# Side-chain replacements in an antibody Fv against a RecA/RadA family recombinase

The target was a RecA/RadA family phage recombinase from Methanococcus maripaludis.

Target sequence: MSVPPISGTLPTAQAPNTLVQLSSGNIVPATAGTTPVIQGILSPSGTKDEDGNIAAGTMANMEWFGVQIVKIKDGETIVAGDLINADPTTFEAIKDNVNGVFEVVRVRGSYADVWFK

Starting Fv, numbered sequentially along each chain: VH: DVQLQESGPSLVKPSQTLSLTCSVTGDSIDSNAWSWIRKFPGNRLEYMGYVMLSGFLGYNPSLKSRISITRDTSKNQYYLDLNSVTTEDTATYYCANFNLEYWGQGTLVTVSA VL: DIVLTQSPATLSVTPGNSVSLSCRASQSVRSDLHWYQQKSHESPRLLIKAASTRMSGIPSRFSGSGSGTDFTLSINSVETEDFGMYFCQQNYDNPFTFGGGTKLEIK

Backbone model:
Amino acid sequence: MSVPPISGTLPTAQAPNTLVQLSSGNIVPATAGTTPVIQGILSPSGTKDEDGNIAAGTMANMEWFGVQIVKIKDGETIVAGDLINADPTTFEAIKDNVNGVFEVVRVRGSYADVWFK
Amino acid sequence: DVQLQESGPSLVKPSQTLSLTCSVTGDSIDSNAWSWIRKFPGNRLEYMGYVMLSGFLGYNPSLKSRISITRDTSKNQYYLDLNSVTTEDTATYYCANFNLEYWGQGTLVTVSA
Amino acid sequence: DIVLTQSPATLSVTPGNSVSLSCRASQSVRSDLHWYQQKSHESPRLLIKAASTRMSGIPSRFSGSGSGTDFTLSINSVETEDFGMYFCQQNYDNPFTFGGGTKLEIK
């Protein structure tokens, strides 16, 4: 029923609920652009630094399957049924029905419920 | 290669339901999002609606009360039903993927008494 | 609804000359603007996606530019096979919409 998150070292601090991928066993920011590489979200369950980010150099978790909560970049007009990509600076969700990979199933304020299949 | 083919009647009477099938080969129906488009006489194109992998439906609001898009993954097909047609629904109907890269051949449907 | 206005409605051109086709959106579609060619009795063919990305198999004489609300399809050295209808299309907001088309015809 539930799928466990994937654990890995987070070399660079990153906000929870933002988009990530795996690289050599590390959790790193998603690749944005026309050929995105997005594998999941950074779990909010990790150790946070003073800025509220998941702390650099700690063991973190990637949620990679099912419906996950993704922070929407400020200014986006995302609705259910849109596809999303990663913002190249914040790695938050941006609307991208052209190059987007994952479907938004629901919007809740500044967060999207995104289906990772 | 992905291929799409429309099938269904070429003539429908006013007030009836227009029903079309899109058969998909070269891809699984549940691996993509799929759409219906029509072209009216006079070269006007209309994006009628789409179905996402999740089953979410994005209908053109101008058709919302009359359009239904459904899927059958076991047959690798998806369908268009358009209720209560009038002669203004006479058009060539195309199935296509969500991003309109792969198109069927199109099928002309005439609505006439 | 986002309205796409294509101009001109008809372009008459002698083969070998270059043309530009305009598509203007009623509000920003960012780069989610696509160009299609449709010849008589054929299905539309995607030429340019996302304003400027030419699809595989499309001749290099086709190019797209623009973002936001103003978009251009350019055809350098038009060939006889290029005559037909050209449509722009946006998939930024539902309902997704097409422009009214530009007919490219021999002069």
């Amino acid at each position: 029923m539930s799928v466990p998150p994937i654990s890995g070292t987070l070399p660079t601090a990153q906000a929870p609920n933002t988009l990530v991928q795996l690289s050599s066993g590390n959790i790193v920011p998603a690749t944005a652009g026309t050929t995105p590489v997005i594998q999941g979200i950074l779990s909010p369950s990790g150790t946070k630094d003073e800025d509220g980010n998941i702390a650099a150099g700690t063991m973190a978790n990637m949620e990679w399957f099912g419906v996950q909560i993704v922070k929407i970049k400020d200014g986006e007009t995302i609705v259910a049924g849109d596809l999303i990509n990663a913002d190249p600076t914040t790695f938050e969700a941006i609307k991208d029905n052209v190059n987007g990979v994952f479907e938004v199933v629901r919007v809740r304020g500044s967060y999207a419920d995104v289906w990772f299949k | 290669d992905v291929q799409l083919q429309e099938s269904g009647p070429s003539l429908v009477k006013p007030s009836q339901t227009l029903s079309l099938t899109c058969s998909v080969t070269g891809d699984s129906i549940d691996s993509n999002a799929w759409s219906w488009i029509r072209k009216f006489p006079g070269n006007r194109l209309e994006y009628m609606g789409y179905v996402m992998l999740s089953g979410f439906l994005g209908y053109n609001p101008s058709l919302k009360s009359r359009i239904s898009i459904t899927r059958d993954t076991s047959k690798n097909q998806y369908y268009l039903d358009l209720n209560s047609v009038t002669t203004e629904d006479t058009a060539t109907y195309y199935c296509a993927n969500f991003n309109l890269e792969y198109w069927g051949q199109g099928t002309l449907v005439t609505v006439s008494a | 609804d986002i309205v796409l206005t294509q101009s001109p409605a008809t372009l008459s051109v002698t083969p070998g000359n270059s043309v530009s086709l305009s598509c203007r959106a009623s509000q920003s579609v960012r780069s989610d603007l696509h160009w299609y060619q449709q010849k008589s009795h054929e299905s539309p063919r995607l030429l340019i996606k996302a304003a400027s990305t030419r699809m595989s198999g499309i001749p290099s004489r086709f190019s797209g530019s623009g973002s936001g609300t103003d978009f251009t399809l350019s055809i350098n050295s038009v060939e006889t096979e290029d005559f037909g209808m050209y449509f722009c299309q946006q998939n930024y907001d539902n309902p997704f919409t097409f422009g009214g088309g530009t007919k490219l015809e021999i002069k």

All structures and binding outcomes here were computed rather than measured, and should be read as predictions.

## Step 1: Heavy F98V

Valine replaced heavy F98, a CDR-H3 residue that rested against target N97. Against the target, the F98V form was predicted to perform far worse than the starting design, which remained the baseline. The variant could not be placed reliably, so its contacts were unknown. Valine may have been too short to reach the surface the ring had covered.

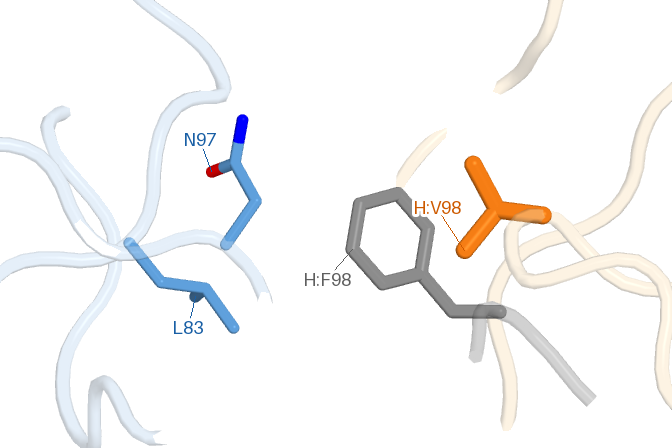
Heavy F98V beside target L83 and N97, with the old side chain in gray, the new one in orange and target residues in blue. Each close-up shows one of several predicted models, with close polar atoms joined by dashes; the text counts only contacts that most of the models share.

## Step 2: Heavy S54K

Heavy S54 in CDR-H2, here changed to lysine, hydrogen-bonded to target E103 through its backbone and hydroxyl and lay against target W115. In the models, the S54K variant performed far worse than the baseline and was dropped. No dependable binding arrangement emerged. Although lysine can pair with glutamate, its long side chain probably did not fit where serine had.

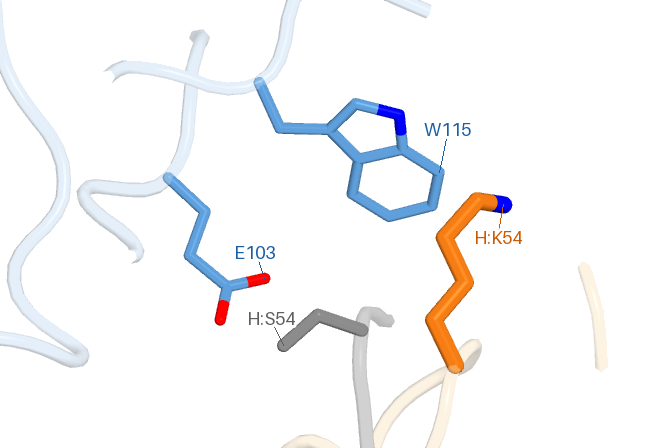
Heavy S54K near target E103 and W115, with the variant laid onto the earlier design's pose.

## Step 3: Light D32M

Methionine replaced light D32 in CDR-L1, which touched target V98 and sat near the like-charged target D96. According to the prediction, D32M made the binder better at holding the target, and it entered the baseline.

The methionine lay across target K95, D96 and V98, and light Y92 gained a hydrogen bond to target T77. The replacement probably relieved repulsion between the carboxylates while supplying a flexible, nonpolar packing surface.

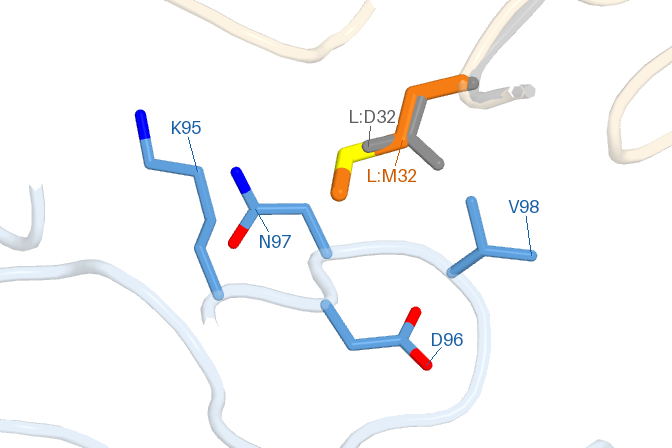
Light D32M beside target K95, D96, N97 and V98.

## Step 4: Heavy L53P

Proline replaced heavy L53 in CDR-H2, which only grazed target E103, W115 and K117. The L53P mutant was expected to bind less avidly than the baseline, so leucine stayed. Proline grazed the same residues, and the contacts did not explain the decline.

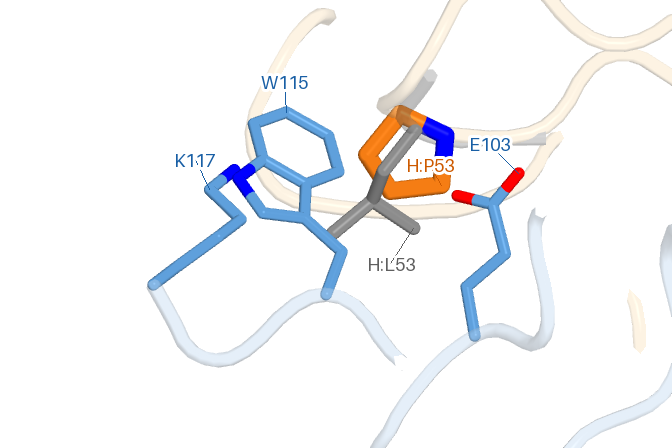
Heavy L53P near target E103, W115 and K117.

## Step 5: Heavy S31V + F56Y + F98R

This step combined heavy S31V + F56Y + F98R. Heavy S31 in CDR-H1 had no lasting target contact, heavy F56 lay over target A80 and G81, and heavy F98 leaned on target L83 and N97. Introducing the set was predicted to raise binding, and all three replacements joined the baseline.

Heavy V31 brushed target K117. Heavy Y56 kept the ring's packing and added a hydrogen bond to the backbone of target A80. Heavy R98 hydrogen-bonded to target N97 and the backbone of target G81, while its neighbor, heavy N99, gained a bond to the target N97 backbone. Engaging polar groups that phenylalanine could not bond to plausibly helped, but no single replacement could be given the credit.

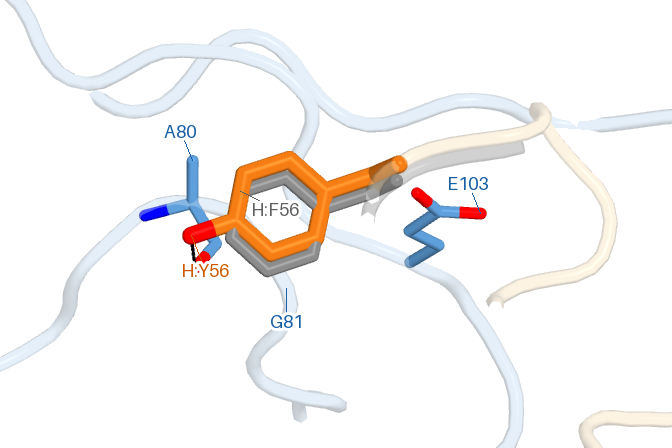
Heavy F56Y beside target A80, G81 and E103.

## Step 6: Heavy R98Y

Tyrosine replaced heavy R98, which bridged target G81 and N97. Against the target, the R98Y form was predicted to perform far worse than the baseline, and arginine was retained.

Tyrosine rested on target L83 and N97, as phenylalanine had. The arginine's hydrogen bonds disappeared, along with the bond from heavy N99 to the target N97 backbone. Taken with the valine result, this suggested that the position needed reach, and that a long, flexible hydrogen-bond donor served better than a rigid ring.

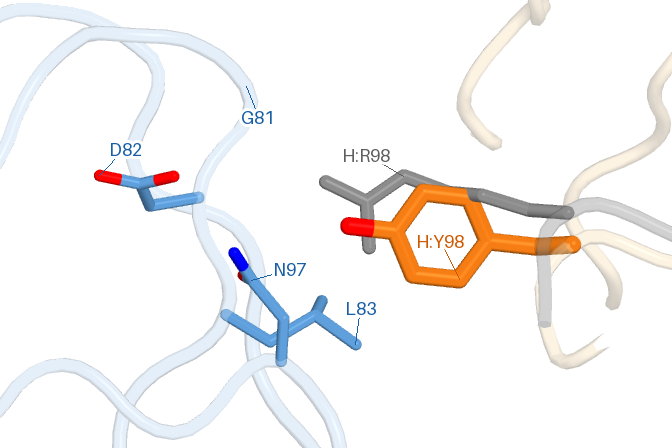
Heavy R98Y among target G81, D82, L83 and N97.

## Step 7: Heavy N99L

Heavy N99 in CDR-H3, hydrogen-bonded to the backbone of target N97, was changed to leucine. In the models, the N99L variant performed on par with the baseline and was not adopted.

Leucine only skimmed target N97 and V98, while light Y92 gained a backbone hydrogen bond to target N97. Either the new bond offset the lost one, or the asparagine's bond had contributed little.

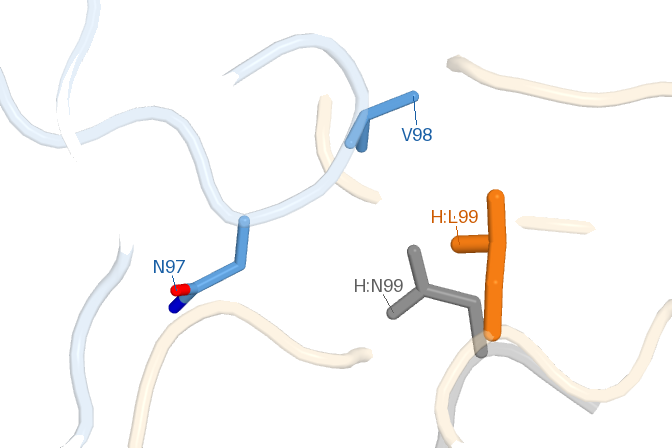
Heavy N99L beside target N97 and V98.

## Step 8: Heavy L53E

Glutamate replaced heavy L53, which in this baseline rested against target K117. According to the prediction, L53E made the binder no better or worse at holding the target, and the baseline stood.

The glutamate contacted target W115 and formed a salt bridge with target K117. Charged groups give up favorable interactions with water when they pair, which may have canceled the benefit.

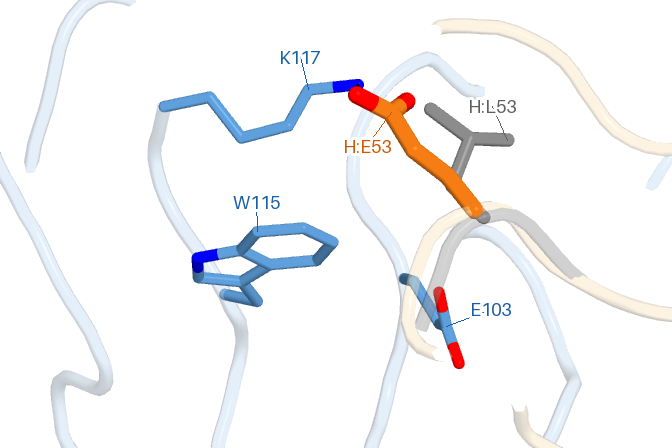
Heavy L53E near target E103, W115 and K117.

## Step 9: Heavy S54N

Asparagine replaced heavy S54, whose backbone and hydroxyl held target E103 next to target W115. The S54N mutant was expected to bind far less avidly than the baseline and was discarded.

Asparagine still bonded to target E103 and touched target W115, but the backbone hydrogen bond was gone. Even a modestly larger side chain apparently displaced the loop from its partner, consistent with the lysine result.

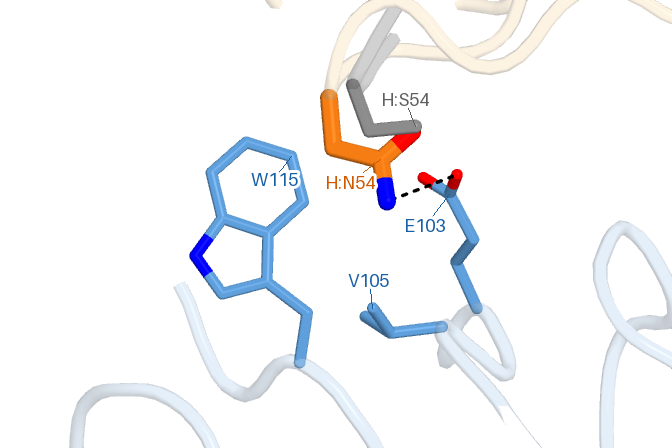
Heavy S54N beside target E103, V105 and W115.

## Step 10: Heavy Y56W

Tryptophan replaced heavy Y56 in CDR-H2, which covered target A80 and G81 and hydrogen-bonded to the backbone of the former. Introducing Y56W was predicted to lower binding, so tyrosine stayed.

The larger ring covered the same residues but made no hydrogen bond. This patch seemed to reward a well-placed hydroxyl more than additional aromatic surface.

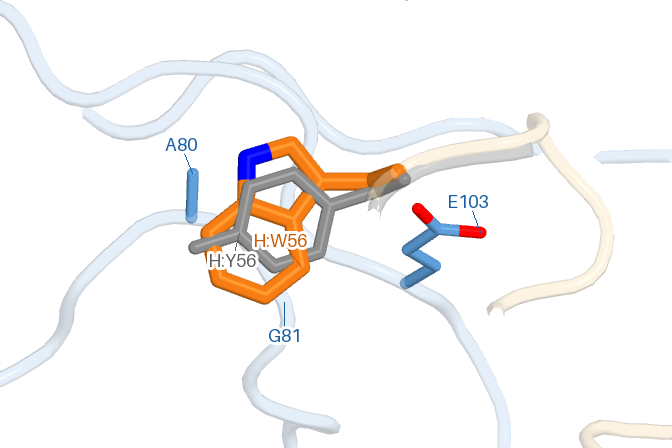
Heavy Y56W beside target A80, G81 and E103.

## Step 11: Heavy L53P

Proline again replaced heavy L53, which lay against target K117, this time in a baseline carrying heavy S31V + F56Y + F98R. Against the target, this L53P form was predicted to perform better than the baseline, and it was carried forward.

As in step 4, proline made only glancing contact with target E103, W115 and K117, so the contacts did not account for the reversal. Proline restricts the backbone, and the loop shape it favored may have been useful only alongside the intervening replacements. A result from one sequence background did not transfer to another.

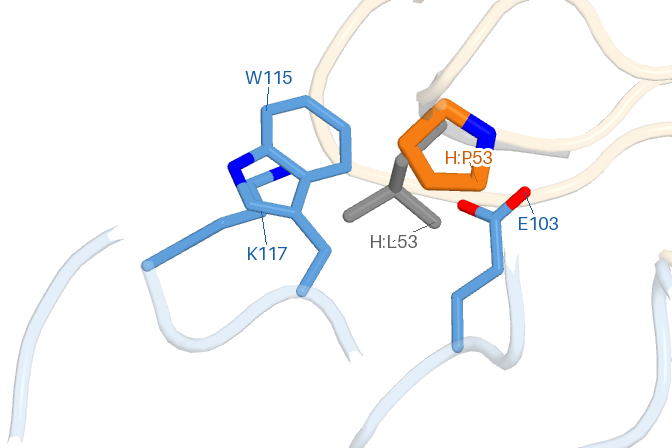
Heavy L53P near target E103, W115 and K117.

## Step 12: Heavy Y56R

Arginine replaced heavy Y56, the ring that lay over target G81 and bonded to the target A80 backbone. In the models, the Y56R variant performed worse than the baseline and was set aside.

Arginine touched target A80, formed a salt bridge with target E103 and hydrogen-bonded to the backbone of target V105. However, the bond to target A80 and the packing against target G81 were lost, as was the bond from heavy R98 to target N97. The new interactions apparently did not repay those they displaced.

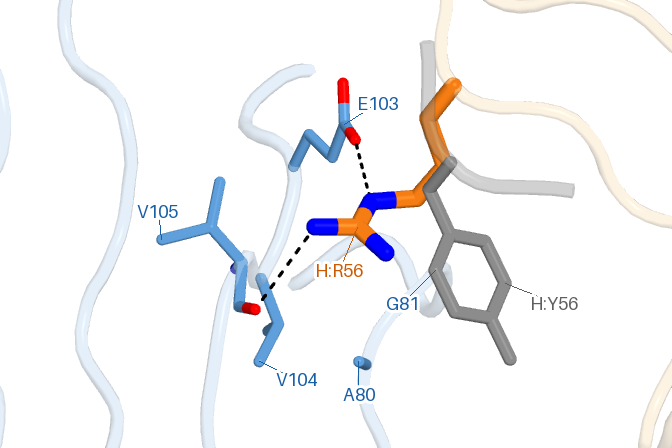
Heavy Y56R among target A80, G81, E103, V104 and V105.

## Step 13: Heavy V31S + heavy S54L + light Y92S

This step combined heavy V31S + heavy S54L + light Y92S. Heavy V31 brushed target K117, and heavy S54 engaged target E103 and W115. Light Y92 in CDR-L3 leaned on target K95 and hydrogen-bonded through its backbone to target K95 and N97. According to the prediction, the combination made the binder far worse at holding the target, and none of it was kept.

The modeled complex was too uncertain to show contacts. Earlier results at heavy position 54 made leucine a reasonable suspect, but the effects of the replacements could not be separated.

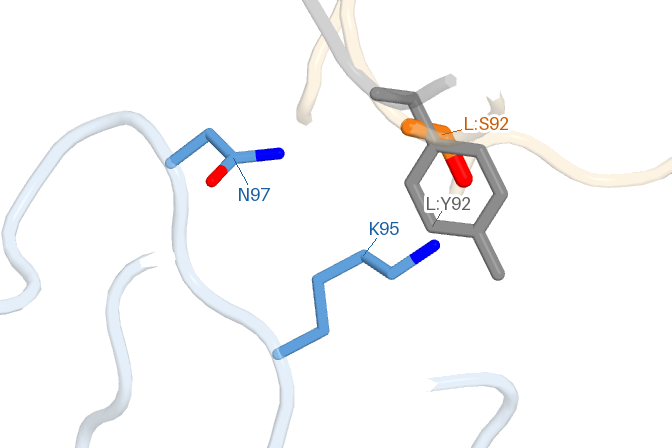
Light Y92S beside target K95 and N97.

## Step 14: Heavy M52Y + heavy S54N + light R30W

The replacements here were heavy M52Y + heavy S54N + light R30W. Heavy M52 lay against target L83 and E103, heavy S54 bonded to target E103, and light R30 formed a salt bridge with target E76. The mutant was expected to bind far less avidly than the baseline and was rejected.

It had no trustworthy placement on the target. Heavy S54N had been very damaging alone and might have sufficed here, so little could be inferred about its companions.

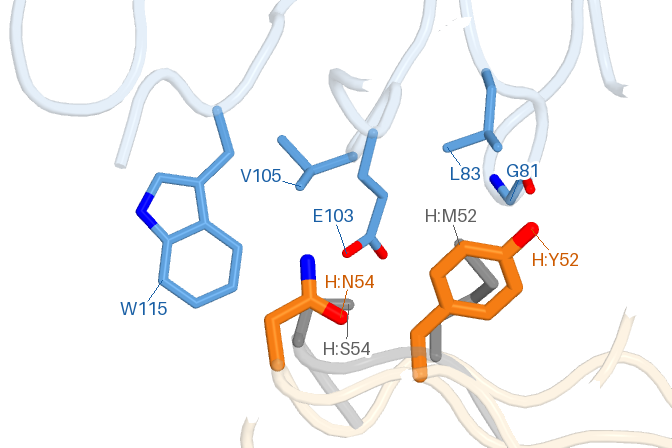
Heavy M52Y + S54N near target G81, L83, E103, V105 and W115, with the variant laid onto the earlier design's pose.

## Step 15: Light N91G

Glycine replaced light N91 in CDR-L3, whose backbone hydrogen-bonded to target N97 and whose side chain bonded to that residue's backbone. Introducing N91G was predicted to lower binding sharply, and the baseline was unchanged.

Glycine kept only the bond made by its own backbone, and heavy N99 also lost its bond to target N97. The light-chain amide probably helped to position this target loop, and glycine's flexibility may have added to the cost.

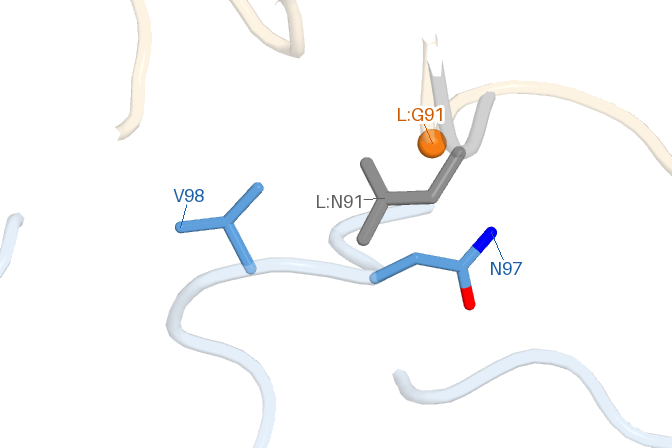
Light N91G beside target N97 and V98.

## Step 16: Heavy M52P

Proline replaced heavy M52, the CDR-H2 residue lying against target L83 and E103. Against the target, the M52P form was predicted to perform far worse than the baseline, so methionine remained.

Proline touched target E103 but no longer reached target L83. Heavy Y56 also lost its bond to target A80 and its contact with target G81. A short, constrained residue here probably both removed nonpolar packing and distorted the loop.

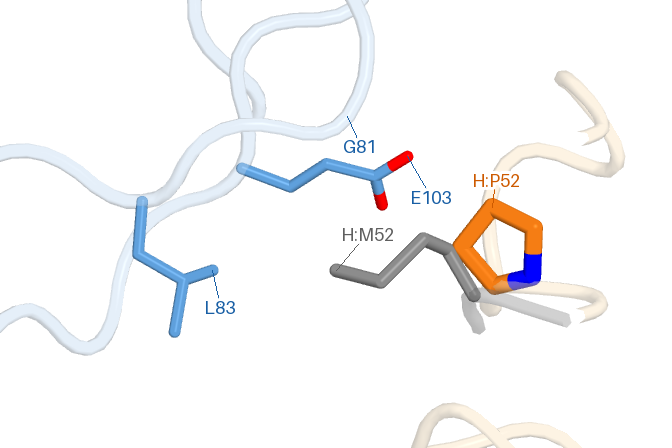
Heavy M52P near target G81, L83 and E103.

## Step 17: Heavy P53S

Serine replaced heavy P53, which skimmed target E103, W115 and K117. In the models, the P53S variant performed worse than the baseline, and proline was kept.

Serine gained a hydrogen bond to target K117, but heavy S54 lost its backbone bond to target E103. In this background, position 53 seemed to matter more for positioning its neighbor than for its own contacts.

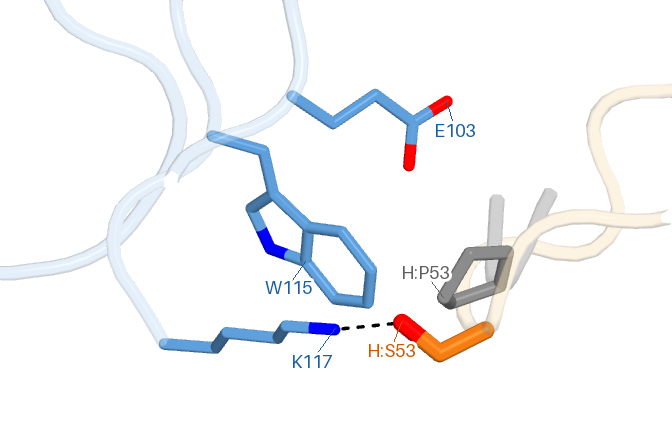
Heavy P53S near target E103, W115 and K117.

## Heavy S31V + L53P + F56Y + F98R with light D32M

The best design was the baseline established in step 11. It was predicted to bind far better than the starting Fv, and its interface was modeled with confidence.

Final sequence: VH: DVQLQESGPSLVKPSQTLSLTCSVTGDSIDVNAWSWIRKFPGNRLEYMGYVMPSGYLGYNPSLKSRISITRDTSKNQYYLDLNSVTTEDTATYYCANRNLEYWGQGTLVTVSA VL: DIVLTQSPATLSVTPGNSVSLSCRASQSVRSMLHWYQQKSHESPRLLIKAASTRMSGIPSRFSGSGSGTDFTLSINSVETEDFGMYFCQQNYDNPFTFGGGTKLEIK

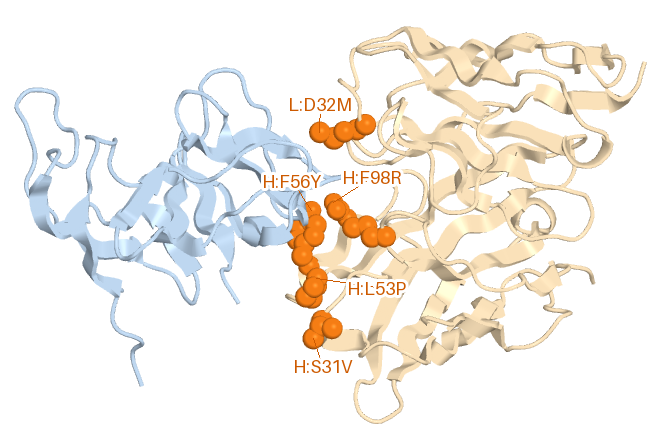
The whole final complex, with the target in pale blue, the binder in pale orange and the side chains that differ from the start as orange spheres.

## What the predictions favored

Around target N97, the predictions favored well-placed hydrogen-bonding side chains: asparagine at light 91, and arginine at heavy 98, which also reached the target G81 backbone. Beside target D96, they preferred neutral methionine to aspartate at light 32. Light Y92 lay against target K95, while light R30 and D93 formed salt bridges with target E76 and K95, respectively, although none of these was tested alone.

In CDR-H2, they favored methionine at heavy 52 to reach target L83, a small serine at heavy 54 to hold target E103, and tyrosine at heavy 56 to combine packing with a bond to the target A80 backbone. Proline at heavy 53 was favored only once the other heavy-chain replacements were present, and heavy 99 tolerated leucine.

The predictions argued against larger side chains at heavy 54, proline at heavy 52, tryptophan or arginine at heavy 56, valine or tyrosine at heavy 98, and glycine at light 91. Overall, they favored preserving close packing and hydrogen bonds involving the backbone over adding new salt bridges.